Student: How does an antibody grip a site where exposed strand backbone and greasy side chains lie among acids and amides? The target is thioredoxin-1 from Inbricusvirus inbricus: MTREEFDNAVAVGPKLMVRFTASWCGPCKVYGPVFDEVLDKHPEVNTLVIDADSNKELCASLGVRGLPTTMRFENGALYSTKVGSLTAGQLETILAG

The starting Fv is: VH: EVQLQQSGAELVRPGALVKLSCKASGFTFTSYYVHWVKQRPEQGLEWIGWILHGAGAYIYDPRFRGKASITADTSSNTAYLQLSSLTSEDAAVYYCATFNLFDPTSKDYWGQGTTLTVSA VL: DIQMTQSPSSLFASLGGKVTITCKASQDINNRLAWFQHKPGKGPRLLIHYASILQPGIPSRFSGSGSGRDYSFSISNLEPEDIATYYCLQNYLPMTFGGGTKLEIK

Predicted starting complex, target first:
Amino acid sequence: MTREEFDNAVAVGPKLMVRFTASWCGPCKVYGPVFDEVLDKHPEVNTLVIDADSNKELCASLGVRGLPTTMRFENGALYSTKVGSLTAGQLETILAG
Amino acid sequence: EVQLQQSGAELVRPGALVKLSCKASGFTFTSYYVHWVKQRPEQGLEWIGWILHGAGAYIYDPRFRGKASITADTSSNTAYLQLSSLTSEDAAVYYCATFNLFDPTSKDYWGQGTTLTVSA
Amino acid sequence: DIQMTQSPSSLFASLGGKVTITCKASQDINNRLAWFQHKPGKGPRLLIHYASILQPGIPSRFSGSGSGRDYSFSISNLEPEDIATYYCLQNYLPMTFGGGTKLEIK
């Protein structure tokens, strides 16, 4: 995914939650189901999942250095970046802010 | 010749799981967005999601999260749509397609569609 | 989600005539709109992308225009092969189709 394609994917619309992951990332395997369960309760919020190893240039340009990483976008603006596995409560806090 | 060949029609029971396939020939699909589209006669076309397998990226319409799973296999040049917990509302024709609306030179390709029937 | 309101839902037209189909978005989509043709028994076909750019190999009798929330698609010099259902598609996420317009030719 190019940076231009990413910028277009986040450019418009409601809250968007982006999750950066990798197949070798143990914490990512535990976090993924939690993320999905929380976001299923928020059908108005879009989700985008990106494999960091396949998108090294994109991750570098976005400042993604650790996994998992969760970002919230709204109307093209980055509102929040959190590194590490998040609890359901932490995800709800990000969605609310 | 460039082609997307979809798997044959499926007749399944409610609550079952089905996996539909979309094989690309004449090109390597892994650098293309592969979309899945649902068609019901009274509902028109609904976008399910896409995968960009070479980049490890994917997204779903929220209405299909938990219902649909989009995957791909580079060795067979095949994309897949798995549908779980089937109901009568899942009975439809499902299309796979490659198109990139960010690249004006990119040609679209569509599979022939796979009819899914759900009956007791 | 961005809703796409496509009008009309069906059309009857004469060979050699002209038809116009509209799509209205629930918010500005900045020309991120495509038009597809869908014939029974086949997959859809992309005709126009970015509101007005004709795909290679598509006849010039197909055209698109519009901006912001309001988009139009026209077919002039209608031919029998144009019998199809036409859809707009907006390219933000999640992508959404218009409800479709079934074109019949008398």
């Amino acid at each position: 995914m190019t940076r231009e394609e990413f910028d277009n994917a986040v450019a418009v619309g409601p809250k968007l939650m982006v999750r950066f992951t990798a197949s070798w990332c143990g914490p990512c395997k535990v976090y993924g189901p939690v993320f999905d369960e929380v976001l299923d309760k928020h059908p108005e919020v879009n989700t985008l999942v990106i494999d960091a190893d396949s998108n090294k240039e994109l991750c570098a340009s976005l400042g993604v250095r650790g996994l998992p990483t969760t970002m919230r976008f709204e109307n093209g603006a980055l509102y929040s970046t959190k590194v590490g596995s998040l609890t359901a409560g932490q995800l709800e806090t990000i969605l609310a802010g | 010749e460039v082609q997307l060949q979809q798997s044959g029609a499926e007749l399944v029971r409610p609550g079952a799981l089905v996996k539909l396939s979309c094989k690309a020939s004449g090109f390597t699909f892994t650098s293309y967005y592969v979309h899945w589209v649902k068609q019901r006669p009274e509902q028109g076309l609904e976008w399910i999601g896409w995968i960009l397998h070479g980049a490890g990226a994917y997204i779903y319409d929220p209405r299909f999260r938990g219902k649909a799973s989009i995957t791909a296999d580079t060795s067979s040049n095949t994309a897949y749509l798995q549908l779980s917990s089937l109901t009568s509302e899942d009975a439809a024709v499902y299309y796979c397609a490659t198109f990139n609306l960010f690249d004006p030179t990119s040609k679209d390709y569509w599979g022939q569609g796979t009819t899914l029937t759900v009956s007791a | 989600d961005i809703q796409m309101t496509q009008s009309p839902s069906s059309l009857f037209a004469s060979l050699g005539g002209k038809v116009t189909i509209t799509c209205k978005a629930s918010q500005d989509i900045n020309n991120r709109l495509a038009w597809f043709q869908h014939k029974p028994g086949k997959g859809p076909r992309l005709l126009i992308h970015y509101a007005s750019i004709l795909q290679p190999g598509i006849p010039s009798r197909f055209s698109g225009s519009g901006s912001g929330r309001d988009y139009s698609f026209s077919i002039s010099n209608l031919e029998p092969e144009d019998i199809a259902t036409y859809y707009c598609l907006q390219n933000y996420l999640p992508m959404t189709f218009g409800g479709g317009t079934k074109l019949e030719i008398k």

Tutor: It has to bury the greasy parts while giving polar groups partners to replace water. Every structure and binding outcome here is computed, not measured. Numbering runs sequentially along each chain; binder residues are called heavy or light, and the rest are the target's.

Student: What do heavy G56A and light Y92R do to binding?

Tutor: They greatly weaken predicted binding. Originally, heavy Gly56 in CDR-H2 pairs backbones with Asp51, and light Tyr92 in CDR-L3 rests against Ala11 and Val12. The variant has no reliable pose. Arginine's charge may suit that nonpolar patch poorly, but either substitution could be responsible.

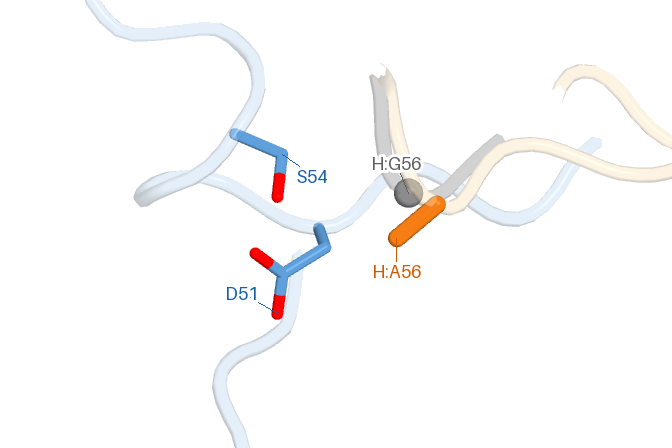
Heavy G56A near Asp51 and Ser54, with the old side chain gray, the new one orange and target residues blue. Here and below, any dashes link polar atoms that lie close in one sampled model; the text goes by what most predictions agree on, which may be fewer bonds.

Student: Explain what heavy Y33I and heavy F102K do.

Tutor: They severely impair modelled binding, leaving no trustworthy pose. Heavy Tyr33 in CDR-H1 hydrogen-bonds to Glu5, which isoleucine's side chain cannot do. Lysine removes the CDR-H3 ring that lies against Glu5 and Asn8, and a nearby acid apparently isn't compensation enough.

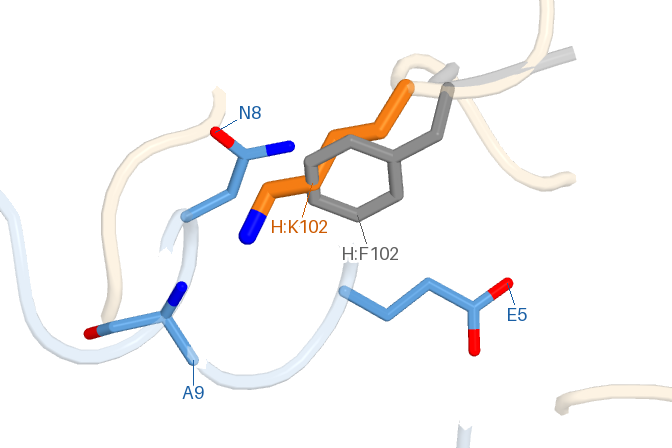
Heavy F102K, laid onto the earlier pose, with Glu5, Asn8 and Ala9.

Student: How does binding shift, if at all, with heavy G56V and light Y92N?

Tutor: It shifts upward in the prediction, making this the incumbent. Heavy Val56 keeps the Asp51 backbone pairing, leans on that residue, and adds backbone hydrogen bonds to Ser54 and Asn55, while heavy Ala55 loses its bond to Asn55. Light Asn92 holds Val12 but releases Ala11. The better-anchored heavy loop may explain the gain, though neither substitution is isolated.

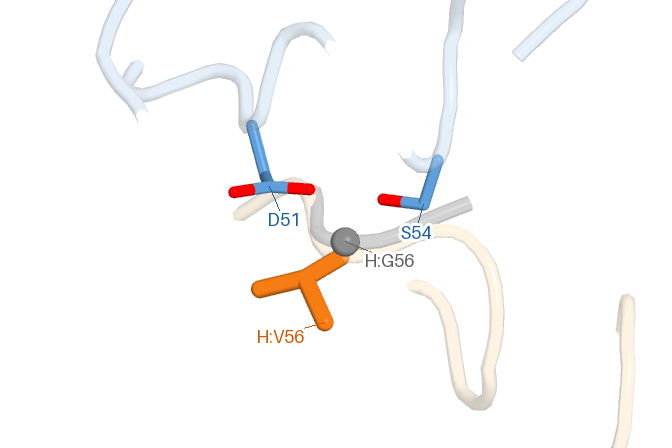
Heavy G56V beside Asp51 and Ser54.

Student: Any binding penalty from heavy F102H and light D28T?

Tutor: Yes, a large predicted penalty. Heavy Phe102 covers Glu5, Asn8 and Ala9; the smaller, more polar histidine keeps only Asn8. The bonds from heavy Tyr33 to Glu5 and from heavy Val56 to Ser54 and Asn55 also go. Light 28 only grazes Val12 either way, so histidine is the likelier cause.

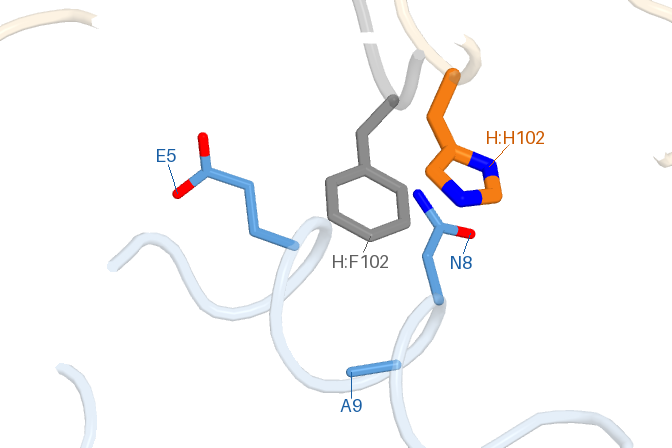
Heavy F102H with Glu5, Asn8 and Ala9.

Student: How is the thermodynamic favourability of binding affected by heavy G54S and light N92P?

Tutor: It is predicted to go down. Heavy 54 still just brushes Ser54, and light Pro92 still meets Val12. Elsewhere, heavy Trp50 leaves Met1 and heavy Val56 loses its bonds to Ser54 and Asn55, despite new contacts from heavy Ala55 to Asn55 and light Ile2 to Pro14. Both substitutions restrict backbone freedom, which may shift the loops.

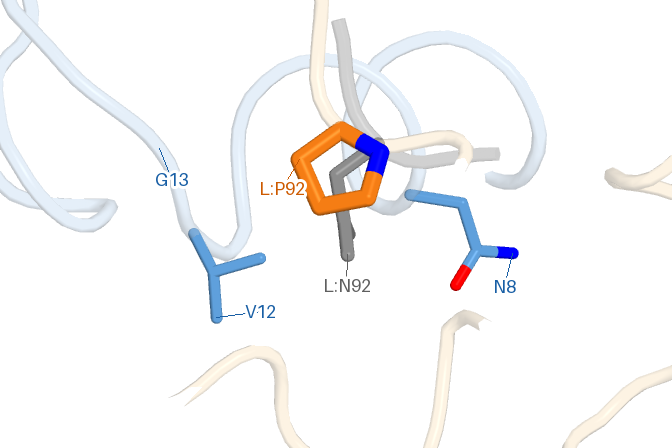
Light N92P with Asn8, Val12 and Gly13.

Student: True or false: with heavy L52M and light N92M, the variant binds less tightly than the incumbent.

Tutor: False; it is predicted to bind more tightly and becomes the incumbent. Heavy Leu52 touches Met1, whereas the longer, flexible methionine reaches Glu5 too. Light Met92 gives Val12 a nonpolar neighbour in place of an amide. Heavy Ala57 gains Met1 and heavy Phe102 gains Val12. This extra burial seems to outweigh the hydrogen bonds to Glu5 lost by heavy Tyr33 and heavy Asn100.

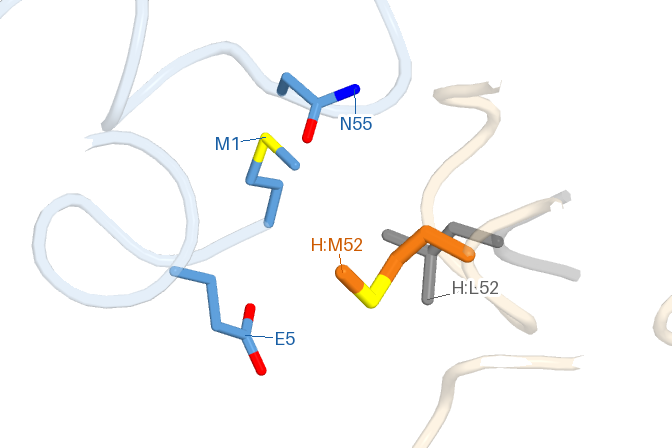
Heavy L52M with Met1, Glu5 and Asn55.

Student: What do heavy V56L and light P94L do to binding?

Tutor: They sharply weaken it in the model, and no dependable pose emerges. Heavy Val56 sits against Asp51, where leucine might crowd the backbone pairing. Light Pro94 hardly reaches Asn46, but its ring may hold CDR-L3 in shape.

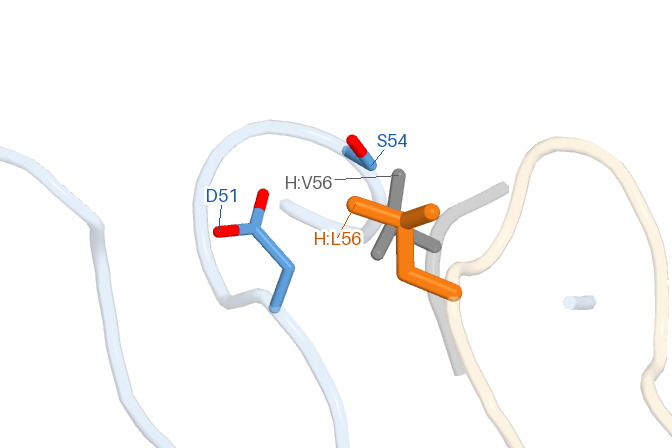
Heavy V56L beside Asp51 and Ser54.

Student: Explain the effect of heavy V56S and heavy I59F.

Tutor: They badly impair predicted binding. Heavy Ser56 keeps the Asp51 pairing and bonds to Asn55 through its backbone, but lacks valine's packing. Heavy Phe59 adds Asn46 to isoleucine's contacts with Thr47 and Leu48. Heavy Tyr33 regains Glu5, yet heavy Met52 loses Glu5, heavy Ala57 loses Met1 and heavy Phe102 loses Val12. Those contacts may matter more than the new ones.

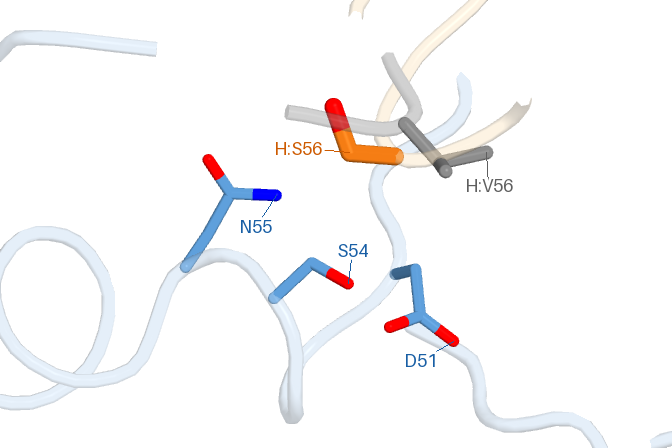
Heavy V56S with Asp51, Ser54 and Asn55.

Student: Could you tell me how binding shifts with heavy G54S and light M95L?

Tutor: It shifts far downward in the prediction. Neither position holds a lasting target contact, before or after. Heavy Ile59 slips off Thr47 and heavy Arg65 off Leu39, which hardly explains so large a drop. Both variants carrying heavy Ser54 lose, so that loop may need glycine's flexibility.

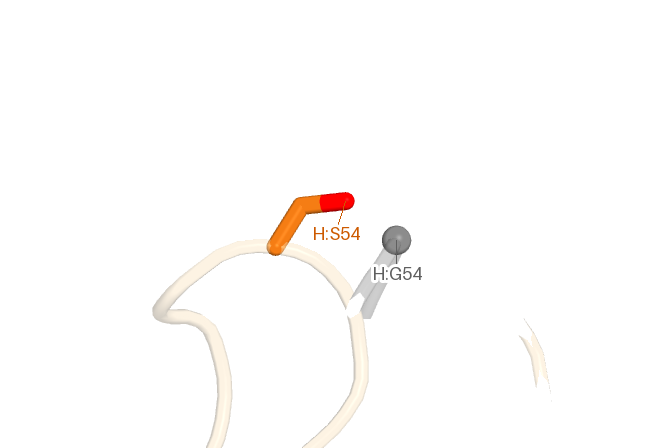
Heavy G54S, with no target residue close enough to be drawn.

Student: Is there a penalty from heavy S31K and heavy V56G?

Tutor: None; it's a predicted bonus, and this is the new incumbent. Heavy Gly56 gives up valine's packing, keeps the Asp51 pairing and bonds to Asn55. Heavy His53 now lies against Met1 and hydrogen-bonds to its backbone and to Glu5, although heavy Ala57 leaves Ile50 and heavy Ile59 leaves Thr47. Heavy 31 has no stable contact as serine or lysine. Glycine may let the loop settle, or lysine may attract the acidic surface from a distance.

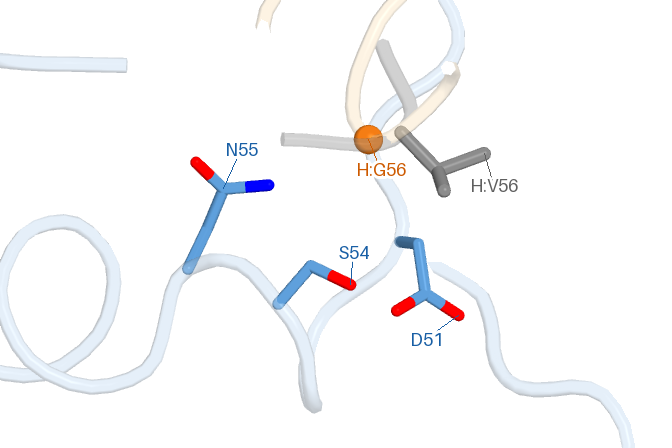
Heavy V56G with Asp51, Ser54 and Asn55.

Student: How do light R32T and light M92L affect the favourability of binding?

Tutor: Its computed value falls steeply, with no convincing pose. Light Arg32 in CDR-L1 lies against Val12, and light Met92 spans Val12 and Pro14. Both replacements are shorter and branched, so they may fit that patch less well.

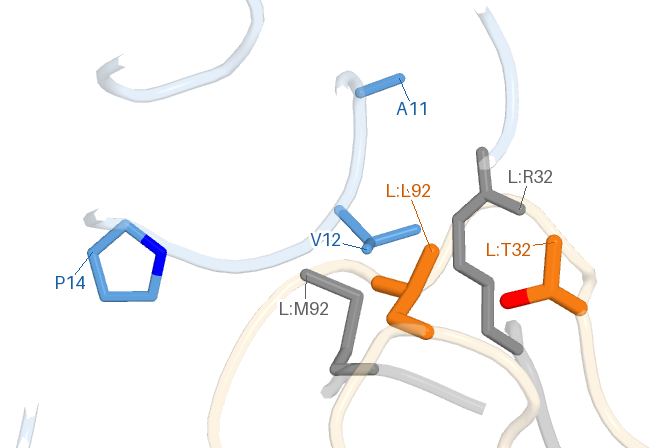
Light M92L and light R32T with Ala11, Val12 and Pro14.

Student: True or false: heavy A57V with heavy F102W binds less tightly than the incumbent.

Tutor: True, far less tightly by prediction, and the pose is uncertain. Heavy Ala57 nestles against Met1, and heavy Phe102 against Asn8 and Val12. Both substitutions add bulk where there may be little room.

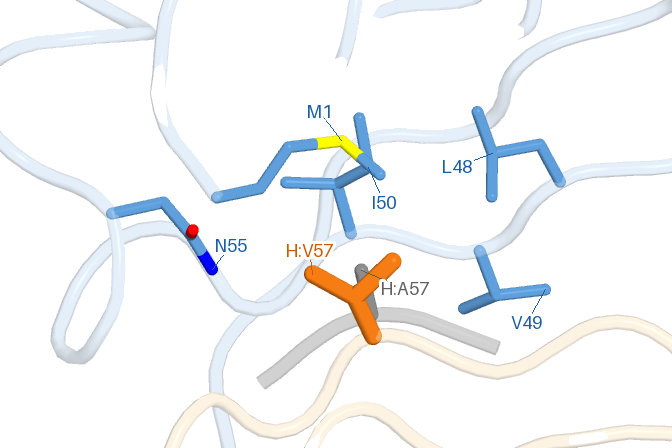
Heavy A57V with Met1, Leu48, Val49, Ile50 and Asn55.

Student: What do heavy A57F and light P94Y do to binding?

Tutor: They greatly weaken expected binding, again without a credible pose. A ring replaces the methyl touching Met1, and light 94, which only skims Asn46, loses proline's rigidity. Crowding at heavy 57 would fit the valine result too, but both changes have partners.

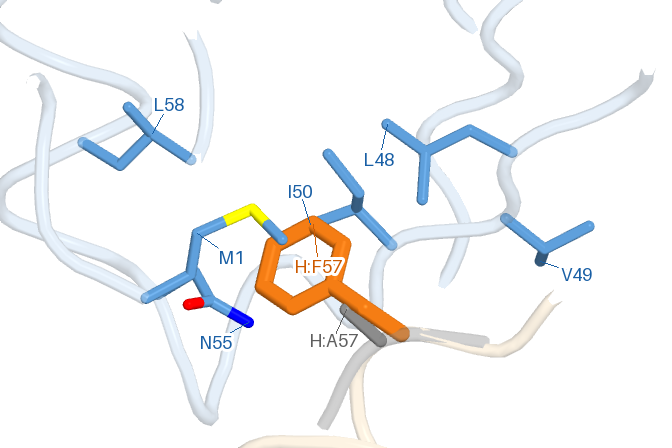
Heavy A57F, laid onto the earlier pose, with Met1, Leu48, Val49, Ile50 and Asn55.

Student: Explain what heavy Y58F and heavy F102L do.

Tutor: They strongly impair predicted binding, and no pose is secure. Heavy Tyr58 pairs backbones with Val49 and rests on it; phenylalanine could do both, so those contacts don't explain the loss. Leucine removes the flat face that heavy Phe102 presents to Asn8 and Val12, a plausible cause, though the missing hydroxyl may matter.

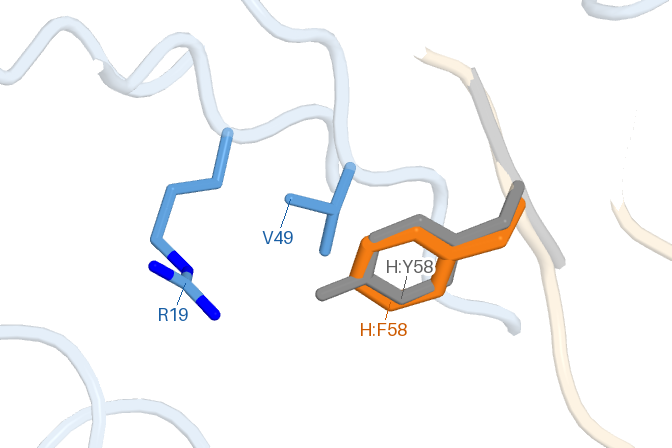
Heavy Y58F with Arg19 and Val49.

Student: Which way does binding shift with heavy Y33H and heavy G56S?

Tutor: Far downward, in the model. Heavy 33 remains at the fringe of Glu5, and heavy Ser56 keeps glycine's backbone bonds to Asp51 and Asn55. However, heavy Met52 loses Glu5, heavy His53 loses its bond to Met1, and heavy Ala57 leaves Met1. Either substitution may nudge CDR-H2 out of place.

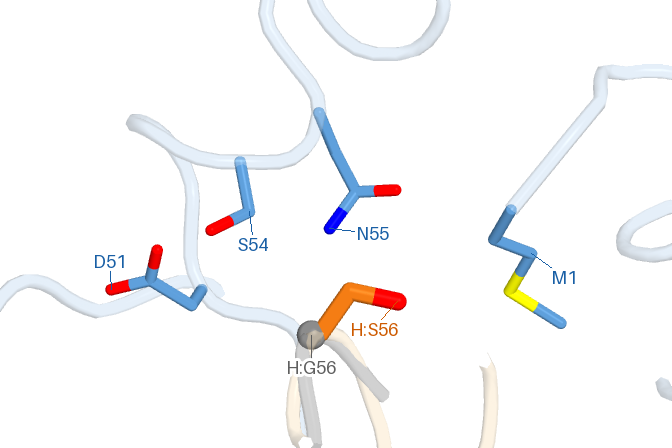
Heavy G56S with Met1, Asp51, Ser54 and Asn55.

Student: Which design is best overall?

Tutor: The incumbent carrying heavy S31K, heavy L52M and light Y92M, with heavy 56 back at glycine. It has a confident modelled interface and far better predicted binding than the start: VH: EVQLQQSGAELVRPGALVKLSCKASGFTFTKYYVHWVKQRPEQGLEWIGWIMHGAGAYIYDPRFRGKASITADTSSNTAYLQLSSLTSEDAAVYYCATFNLFDPTSKDYWGQGTTLTVSA VL: DIQMTQSPSSLFASLGGKVTITCKASQDINNRLAWFQHKPGKGPRLLIHYASILQPGIPSRFSGSGSGRDYSFSISNLEPEDIATYYCLQNMLPMTFGGGTKLEIK

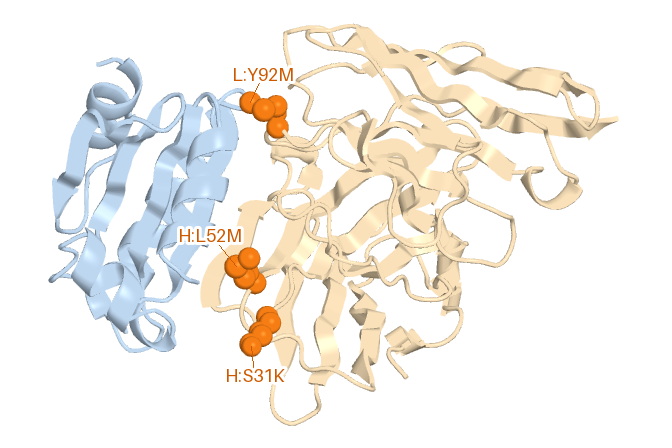
The final complex, target pale blue and binder pale orange, with side chains that differ from the start as orange spheres.

Student: So what does this target want from a binder?

Tutor: The predictions favor backbone pairing from heavy Gly56 and heavy Tyr58 to Asp51 and Val49. Around Met1 they favor heavy Trp50, a flexible heavy Met52, a small heavy Ala57 and a hydrogen-bonding heavy His53, which also engages Glu5. Val12 suits a largely nonpolar cover from heavy Phe102, light Met92, light Leu93 and light Arg32. Heavy Ile59 meets Leu48, and the framework's heavy Arg65 forms a salt bridge with Asp40.

They disfavor replacing heavy Phe102, heavy Tyr33, heavy Gly54 or light Pro94, and enlarging heavy Ala57. At heavy 56, glycine and valine appear in improvements, while alanine, serine and leucine appear only in losses, so size alone is no guide. Every substitution comes with a partner, so each of these preferences remains an inference.